An arginine on one of the target's strands sat between two partly hydrophobic stretches of the binding site, offering both a positive charge and a long aliphatic stem. The target was a CheW-like domain-containing protein from Fundidesulfovibrio, and the binder was a 79-residue minibinder. All structures and binding effects here were model predictions, so experiments might tell a different story.

Target sequence: MLCVTLRAAGARFAIPARDILEVAPLVELAPLPGAPPYVAGLMNLRGRSIPVADLTVLLAGRPSRRFASTRILCAATPEGLAVGLMAERVLKTLAIDPDAVAPPGAPAAPWVTGVAGGEELVQILDVARVLPPELLRALSRTADAPDNRVPAEAVP

Starting binder: MKEYKIDFDDDENYEDAEAESFDGTIMKILSAKRKGDKYYITIKANSFEHPLIYDKKKNKVYDGEDGFDISEVVESIIR

Predicted starting complex, target first:
């Protein structure tokens, strides 16, 4: 299983490459006033507005810094919704043996679906669990519609 | 094994110099300054400038803001 890796809070995480549309360098984002703090804004990807969530907020409790290694992982959920995932220390791809993936043994964030690795542990993320599904749907409607309001008013 | 072919002076023309990330991002080198075995490099990707440190003795690239080893991100540096 090929994965894109990233780091947060001193730990290594991986997202399956099948869920990744592309890796983009850091770009300026259009702000979304009133959105939750982990929503960094909107990215223009080839004429499409894609909502961007900051994984460092979700994984480490602070905004991503603008490092040379900071990237936006353009991902797709199983429902086909596109989202940008901003992360520090986006590193080379890693091949993970599916048979070497174990369940998370200790308490782990709900978006961690497995762990792998011998010498350096890697935690596998589920893109669909990183954001509340209702929020992602609301952000996706806002990104596709002109002159939309901040999704917090539309969240059920 | 990665090899960064860097030999800059402070006042050299960087017009043809680039760094490339593992994801294919091309970063223009805006400046480079040598201090001993280290090169202090400013790169530009899109609208963002980033400081890098290339340690020639260790053959490693560090993030110039906090010294994190980012050799896995920087695929090449070409003059």
């Amino acid at each position: 299983m090929l994965c894109v890796t990233l780091r947060a809070a001193g730990a290594r995480f991986a997202i399956p490459a099948r869920d990744i549309l592309e890796v983009a360098p850091l770009v300026e984002l259009a702000p979304l006033p009133g959105a939750p703090p982990y929503v960094a804004g909107l990215m223009n990807l080839r004429g499409r507005s894609i909502p961007v969530a900051d994984l460092t907020v979700l994984l480490a409790g602070r905004p991503s810094r603008r490092f040379a290694s900071t990237r936006i992982l353009c991902a797709a959920t199983p429902e086909g919704l596109a989202v940008g995932l901003m992360a520090e220390r986006v590193l080379k791809t890693l091949a993970i043996d599916p048979d070497a993936v174990a369940p998370p043994g200790a308490p782990a964030a709900p978006w961690v679906t497995g762990v792998a690795g011998g010498e350096e542990l890697v935690q596998i993320l589920d893109v669909a669990r990183v954001l509340p599904p209702e929020l992602l749907r609301a952000l996706s409607r806002t990104a596709d519609a002109p002159d939309n309001r901040v999704p917090a008013e539309a969240v059920p | 094994m990665k090899e960064y072919k860097i030999d800059f002076d402070d006042d050299e023309n960087y017009e043809d110099a680039e760094a490339e990330s593992f994801d294919g991002t091309i970063m223009k080198i805006l400046s480079a300054k040598r201090k001993g075995d280290k090169y202090y490099i400013t790169i530009k990707a899109n609208s963002f400038e980033h400081p890098l440190i290339y340690d020639k003795k260790k053959n490693k690239v560090y993030d110039g803001e906090d010294g994190f080893d980012i050799s896995e991100v920087v695929e090449s540096i070409i003059r």

That arginine, Arg71, was met by the binder's Ser21 and Asp23. Around it, the binder covered the target from Val23 to Glu28, along the loop bearing Phe67, and from Arg89 to Lys92. Each mutant was built on and compared with the template, the best design up to that point.

The first mutant combined D23Y and H50E. The binder's loop residue Asp23 had formed a salt bridge with Arg71 and touched Val23, while its strand residue His50 hydrogen-bonded to the target's Arg66 backbone and lay against Phe67 and Ala68. Predicted affinity fell sharply, and no reliable binding mode emerged. Losing either the charge pair or the histidine ring could have been responsible.

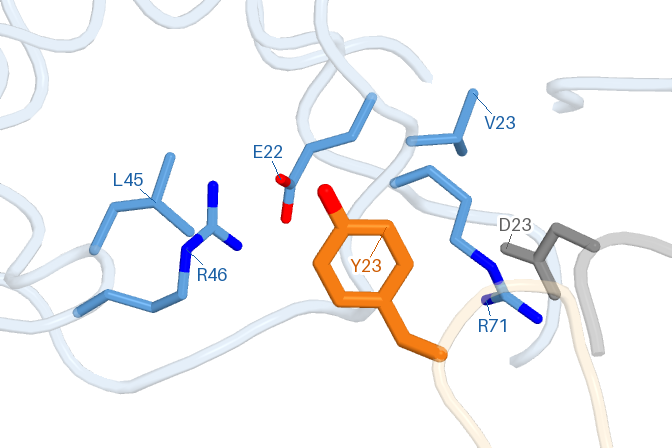
D23Y overlaid on the template's pose, with the old side chain gray, the new one orange, and target residues including Val23 and Arg71 blue. Here and below, any dashes link polar atoms that lie close in one sampled model; a bond that most other predictions lack is treated as absent in the text.

Next came F48V with E65D. On the binder, Phe48 had reached from a strand to the target's Leu26, Val27, Glu28 and Arg66, and Glu65 from a loop to Phe67. The pair was computed to be strongly unfavorable, leaving the binder's placement uncertain. Both changes shortened a side chain, so lost packing seemed plausible.

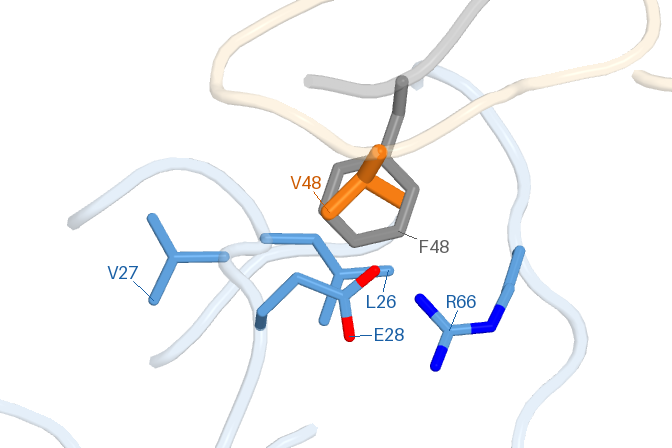
F48V beside target Leu26, Val27, Glu28 and Arg66.

E65I replaced the same glutamate next to the target's Phe67, and E75R reversed the charge of a strand residue with no lasting target contact. A large fall in predicted affinity followed, with no trustworthy model of the complex. Removing two acids and adding a base may have suited this arginine-rich site poorly.

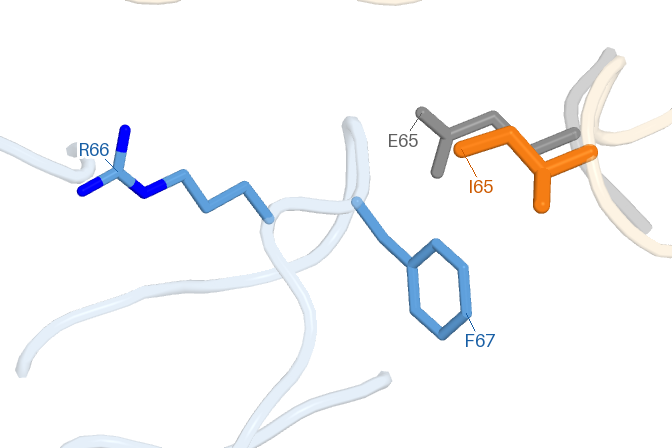
E65I overlaid on the template's pose, near target Arg66 and Phe67.

N46D was paired with E65K, altering a binder loop asparagine that hydrogen-bonded to the target's Leu26 backbone, along with the glutamate on Phe67. Predicted affinity again fell steeply, and the new contacts could not be established. Aspartate lacks the amide's hydrogen-bond donor, and lysine might have been repelled by nearby target arginines.

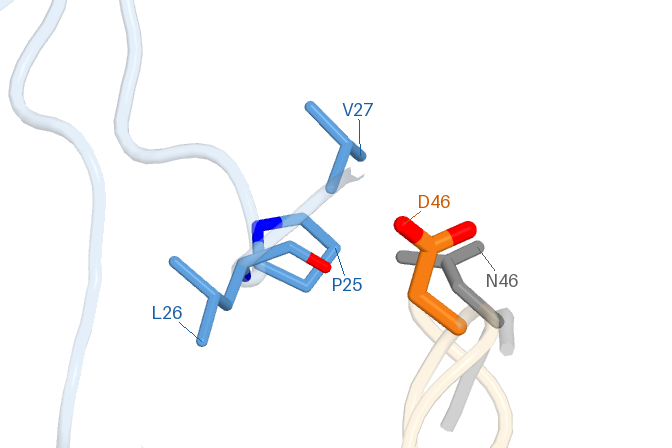
N46D overlaid on the template's pose, near target Pro25, Leu26 and Val27.

D63Q and D66Y exchanged two binder aspartates, one in a strand and one in a loop, that both formed salt bridges with the target's Arg89. This was computed to be highly unfavorable, and the starting design remained the template. No dependable arrangement was found, probably because neutral side chains could not replace the charge pairing.

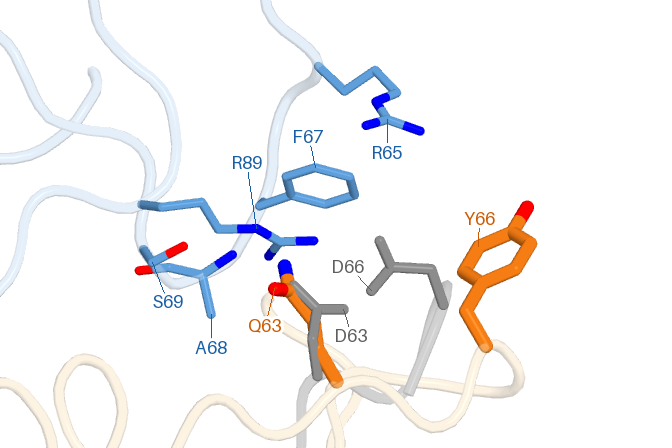
D63Q and D66Y overlaid on the template's pose, near target Arg65, Phe67 and Arg89.

K2G altered a binder loop residue with no steady partner, while T25I altered a strand threonine resting on the target's Pro25. Predicted affinity rose, and both changes entered the template. Ile25 kept Pro25 and also reached Arg71, although the binder's Ser21 lost its hydrogen bond and Asp23 its contact with Val23. Gly2 made no steady contact, so better hydrophobic packing by isoleucine was the likelier explanation, though it was not tested alone.

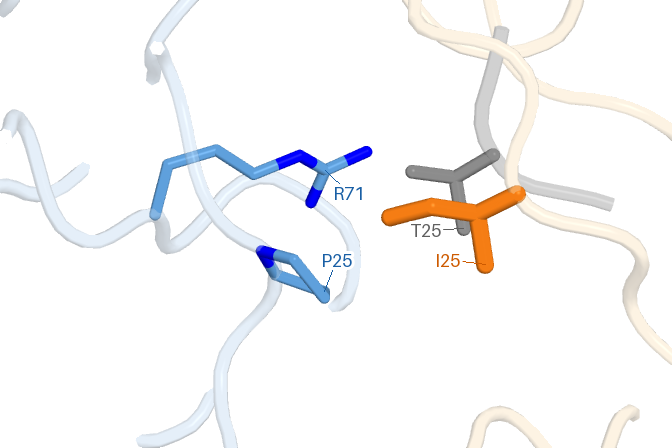
T25I beside target Pro25 and Arg71.

V73N put an amide in place of a binder loop valine that lay against the target's Ser69 and Leu91. The change was computed to be favorable and was carried forward. Asn73 retained that packing, hydrogen-bonded to Arg71 and the Val90 backbone, and made a main-chain hydrogen bond with Leu91. Elsewhere on the binder, Ser21 and Asp23 recovered their lost contacts, and Phe22 reached the target's Thr93. The asparagine apparently satisfied polar groups at this strand edge that valine's side chain could only cover.

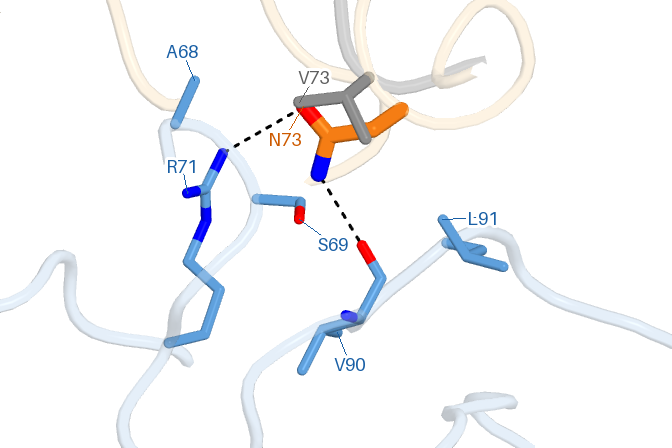
V73N among target Ser69, Arg71, Val90 and Leu91.

S21T added a methyl to the strand serine bonded to Arg71, and F48Y added a hydroxyl to the ring covering the target's Leu26 through Glu28 and Arg66. Predicted affinity was essentially unchanged, so the template stood. Thr21 only grazed Arg71, Tyr48 kept just Arg66, and the binder's Ile25 and Asp66 lost some packing. A new main-chain hydrogen bond between binder Glu72 and target Lys92 may have offset those losses.

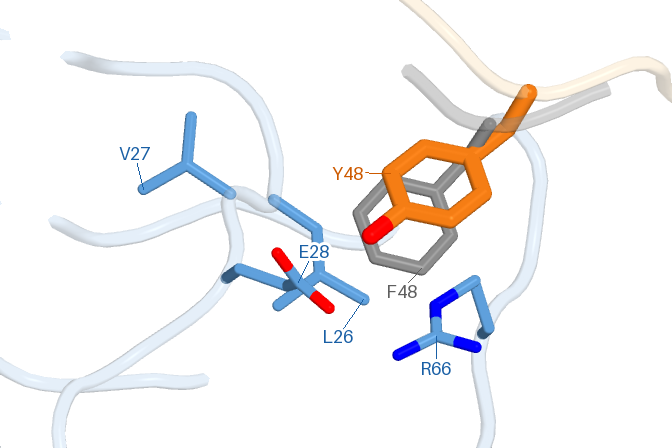
F48Y beside target Leu26, Val27, Glu28 and Arg66.

N46I was made alone, at a loop asparagine that in this template only brushed the target's Pro25, Leu26 and Val27. Predicted affinity fell a long way, and the binder could not be placed with confidence. Such light contacts did not explain the loss; perhaps the loop accommodated a beta-branched residue badly.

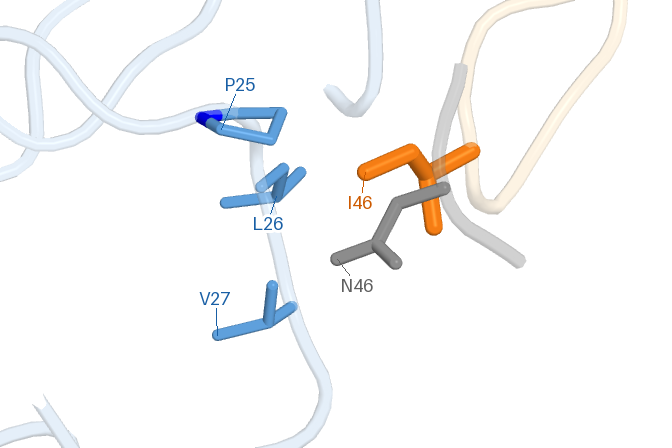
N46I near target Pro25, Leu26 and Val27.

I25T restored threonine where isoleucine now touched the target's Val23, Ala24, Pro25 and Arg71, and N73I replaced the asparagine bonded to Arg71, Val90 and Leu91. Together they were computed to be very unfavorable. Thr25 reached only Pro25, and Ile73 lay against Ser69 and Leu91 without the hydrogen bonds. Packing thinned elsewhere too, although binder Glu75 gained a salt bridge with target Lys92. The result fitted the undoing of both earlier gains.

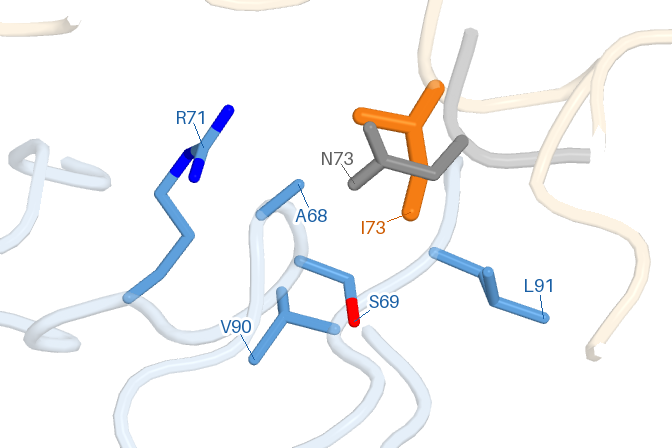
N73I among target Ser69, Arg71, Val90 and Leu91.

I70K introduced a charge at a binder loop position that skimmed the target's Ala68, Ser69 and Arg89. Predicted affinity fell heavily, with no credible complex to inspect. I suspected repulsion from Arg89, or the cost of drawing a charged amine out of water.

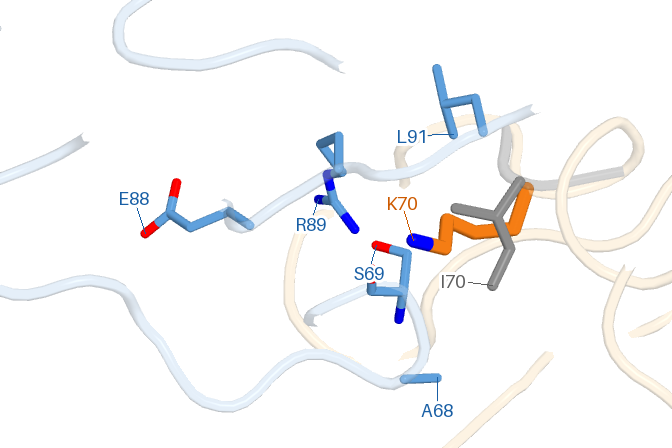
I70K overlaid on the template's pose, near target Ala68, Ser69, Arg89 and Leu91.

F22Y and N46W enlarged two binder loop residues, the phenylalanine lying along the target's Val90 through Thr93 and the asparagine near Pro25. The computed effect was about neutral, and neither change was kept. Tyr22 held Val90 through Lys92 but lost Thr93, while Trp46 spread over Ala24, Pro25, Val27 and the target's C-terminal Val155 and Pro156. Position 46 could evidently take a large residue, perhaps because the added packing repaid the loss of asparagine.

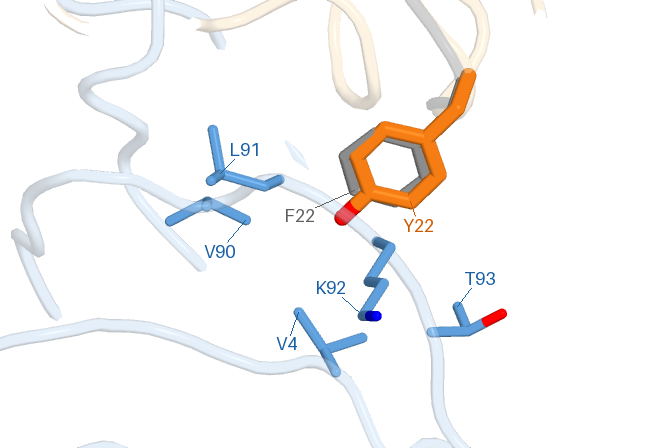
F22Y beside target Val4 and Val90 through Thr93.

H50V removed the binder histidine that engaged the target's Arg66, Phe67 and Ala68, and F68W enlarged a binder loop ring resting on Arg7 and Arg89. The fall in predicted affinity was large. Val50 touched only Ala68, whereas Trp68 kept both arginines. That pointed toward lost coverage at position 50, though a cost from tryptophan could not be excluded.

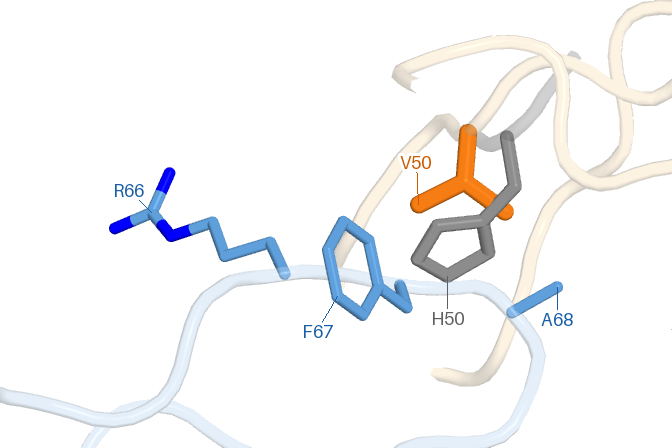
H50V beside target Arg66, Phe67 and Ala68.

D23K reversed the charge of the aspartate that paired with Arg71 and touched Val23, while I43V trimmed a binder strand residue with no regular target contact. This mutant was computed to be markedly unfavorable. Lys23 still touched Val23, but the salt bridge was gone, as was the main-chain bond from binder Asn73 to target Leu91. As with the earlier tyrosine, the likely problem was depriving Arg71 of its acid, although neither substitution was made alone.

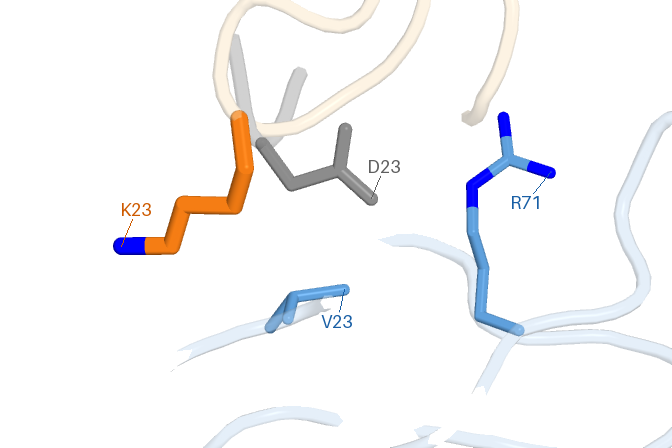
D23K beside target Val23 and Arg71.

H50Y placed a larger ring where histidine bonded to the target's Arg66 backbone and touched Phe67 and Ala68; it came with E75T, at a strand position lacking a steady partner. Predicted affinity rose, and this mutant became the template. Tyr50 lay against all three target residues without the hydrogen bond, and Thr75 made no lasting contact. Given the glutamate and valine results, aromatic coverage of this loop seemed more valuable than that bond, though E75T may have contributed.

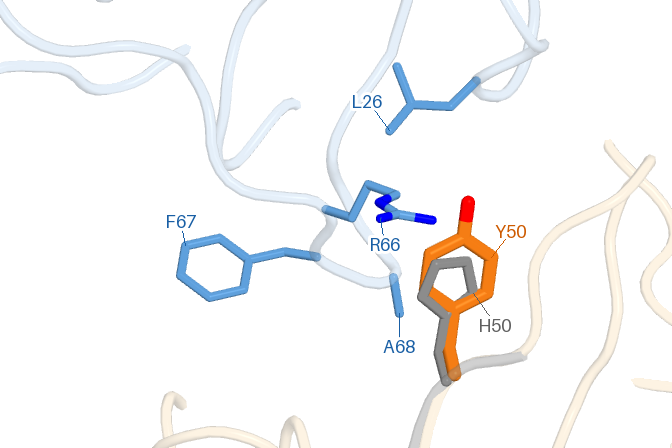
H50Y among target Leu26, Arg66, Phe67 and Ala68.

F22H and N46E changed the binder ring lying on the target's Val90 through Thr93 and the asparagine that was again hydrogen-bonded to the Leu26 backbone. Predicted affinity fell sharply, no convincing pose appeared, and the template was retained. A smaller, more polar ring may have covered Leu91 poorly, or the glutamate may have failed to replace the amide's hydrogen bond.

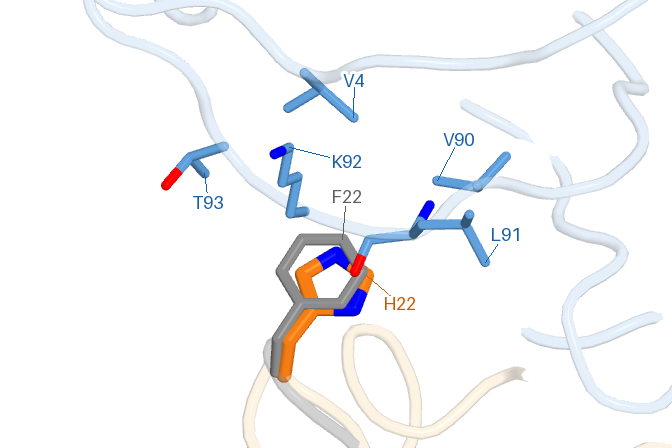
F22H overlaid on the template's pose, near target Val4 and Val90 through Thr93.

The best design overall carried K2G, T25I, H50Y, V73N and E75T. Its predicted affinity was far above that of the starting binder, and its interface was modelled with confidence.

Final binder: MGEYKIDFDDDENYEDAEAESFDGIIMKILSAKRKGDKYYITIKANSFEYPLIYDKKKNKVYDGEDGFDISENVTSIIR

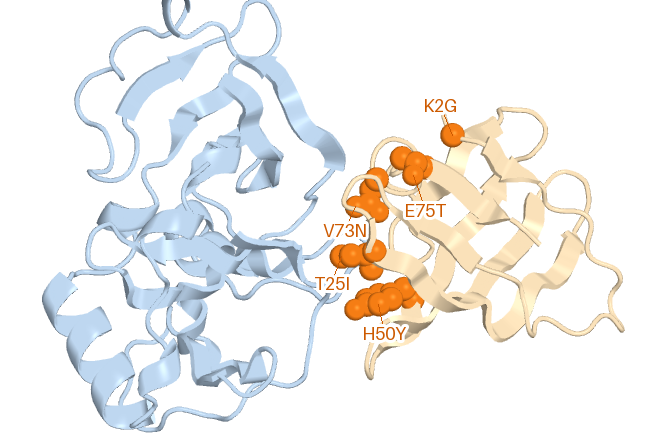
The final complex, with the target pale blue, the binder pale orange, and side chains that differ from the start as orange spheres.

The predictions favored a binder that met the target's basic residues with acids: Asp23 for Arg71, Asp63 and Asp66 for Arg89, and, in the final model, Glu65 for Arg65 and Glu72 for Lys92. Between those charges they favored broad packing, with isoleucine at binder position 25 over Pro25 and Arg71, and aromatic rings at 22 along Val90 through Thr93, at 48 near Leu26 and Arg66, and at 50 against the Phe67 loop. Tyrosine was tolerated at 22 and 48 and was part of a gain at 50. The clearest preference, isolated by a single change, was for asparagine at 73, hydrogen-bonding to the target's backbone at Val90 and Leu91.

The firmest things to avoid were lysine at binder position 70 and isoleucine at 46, each computed to be strongly unfavorable alone. Paired changes also argued against removing the interface acids, shrinking the aromatic rings, or placing an acid at 46, where asparagine served and tryptophan was tolerated.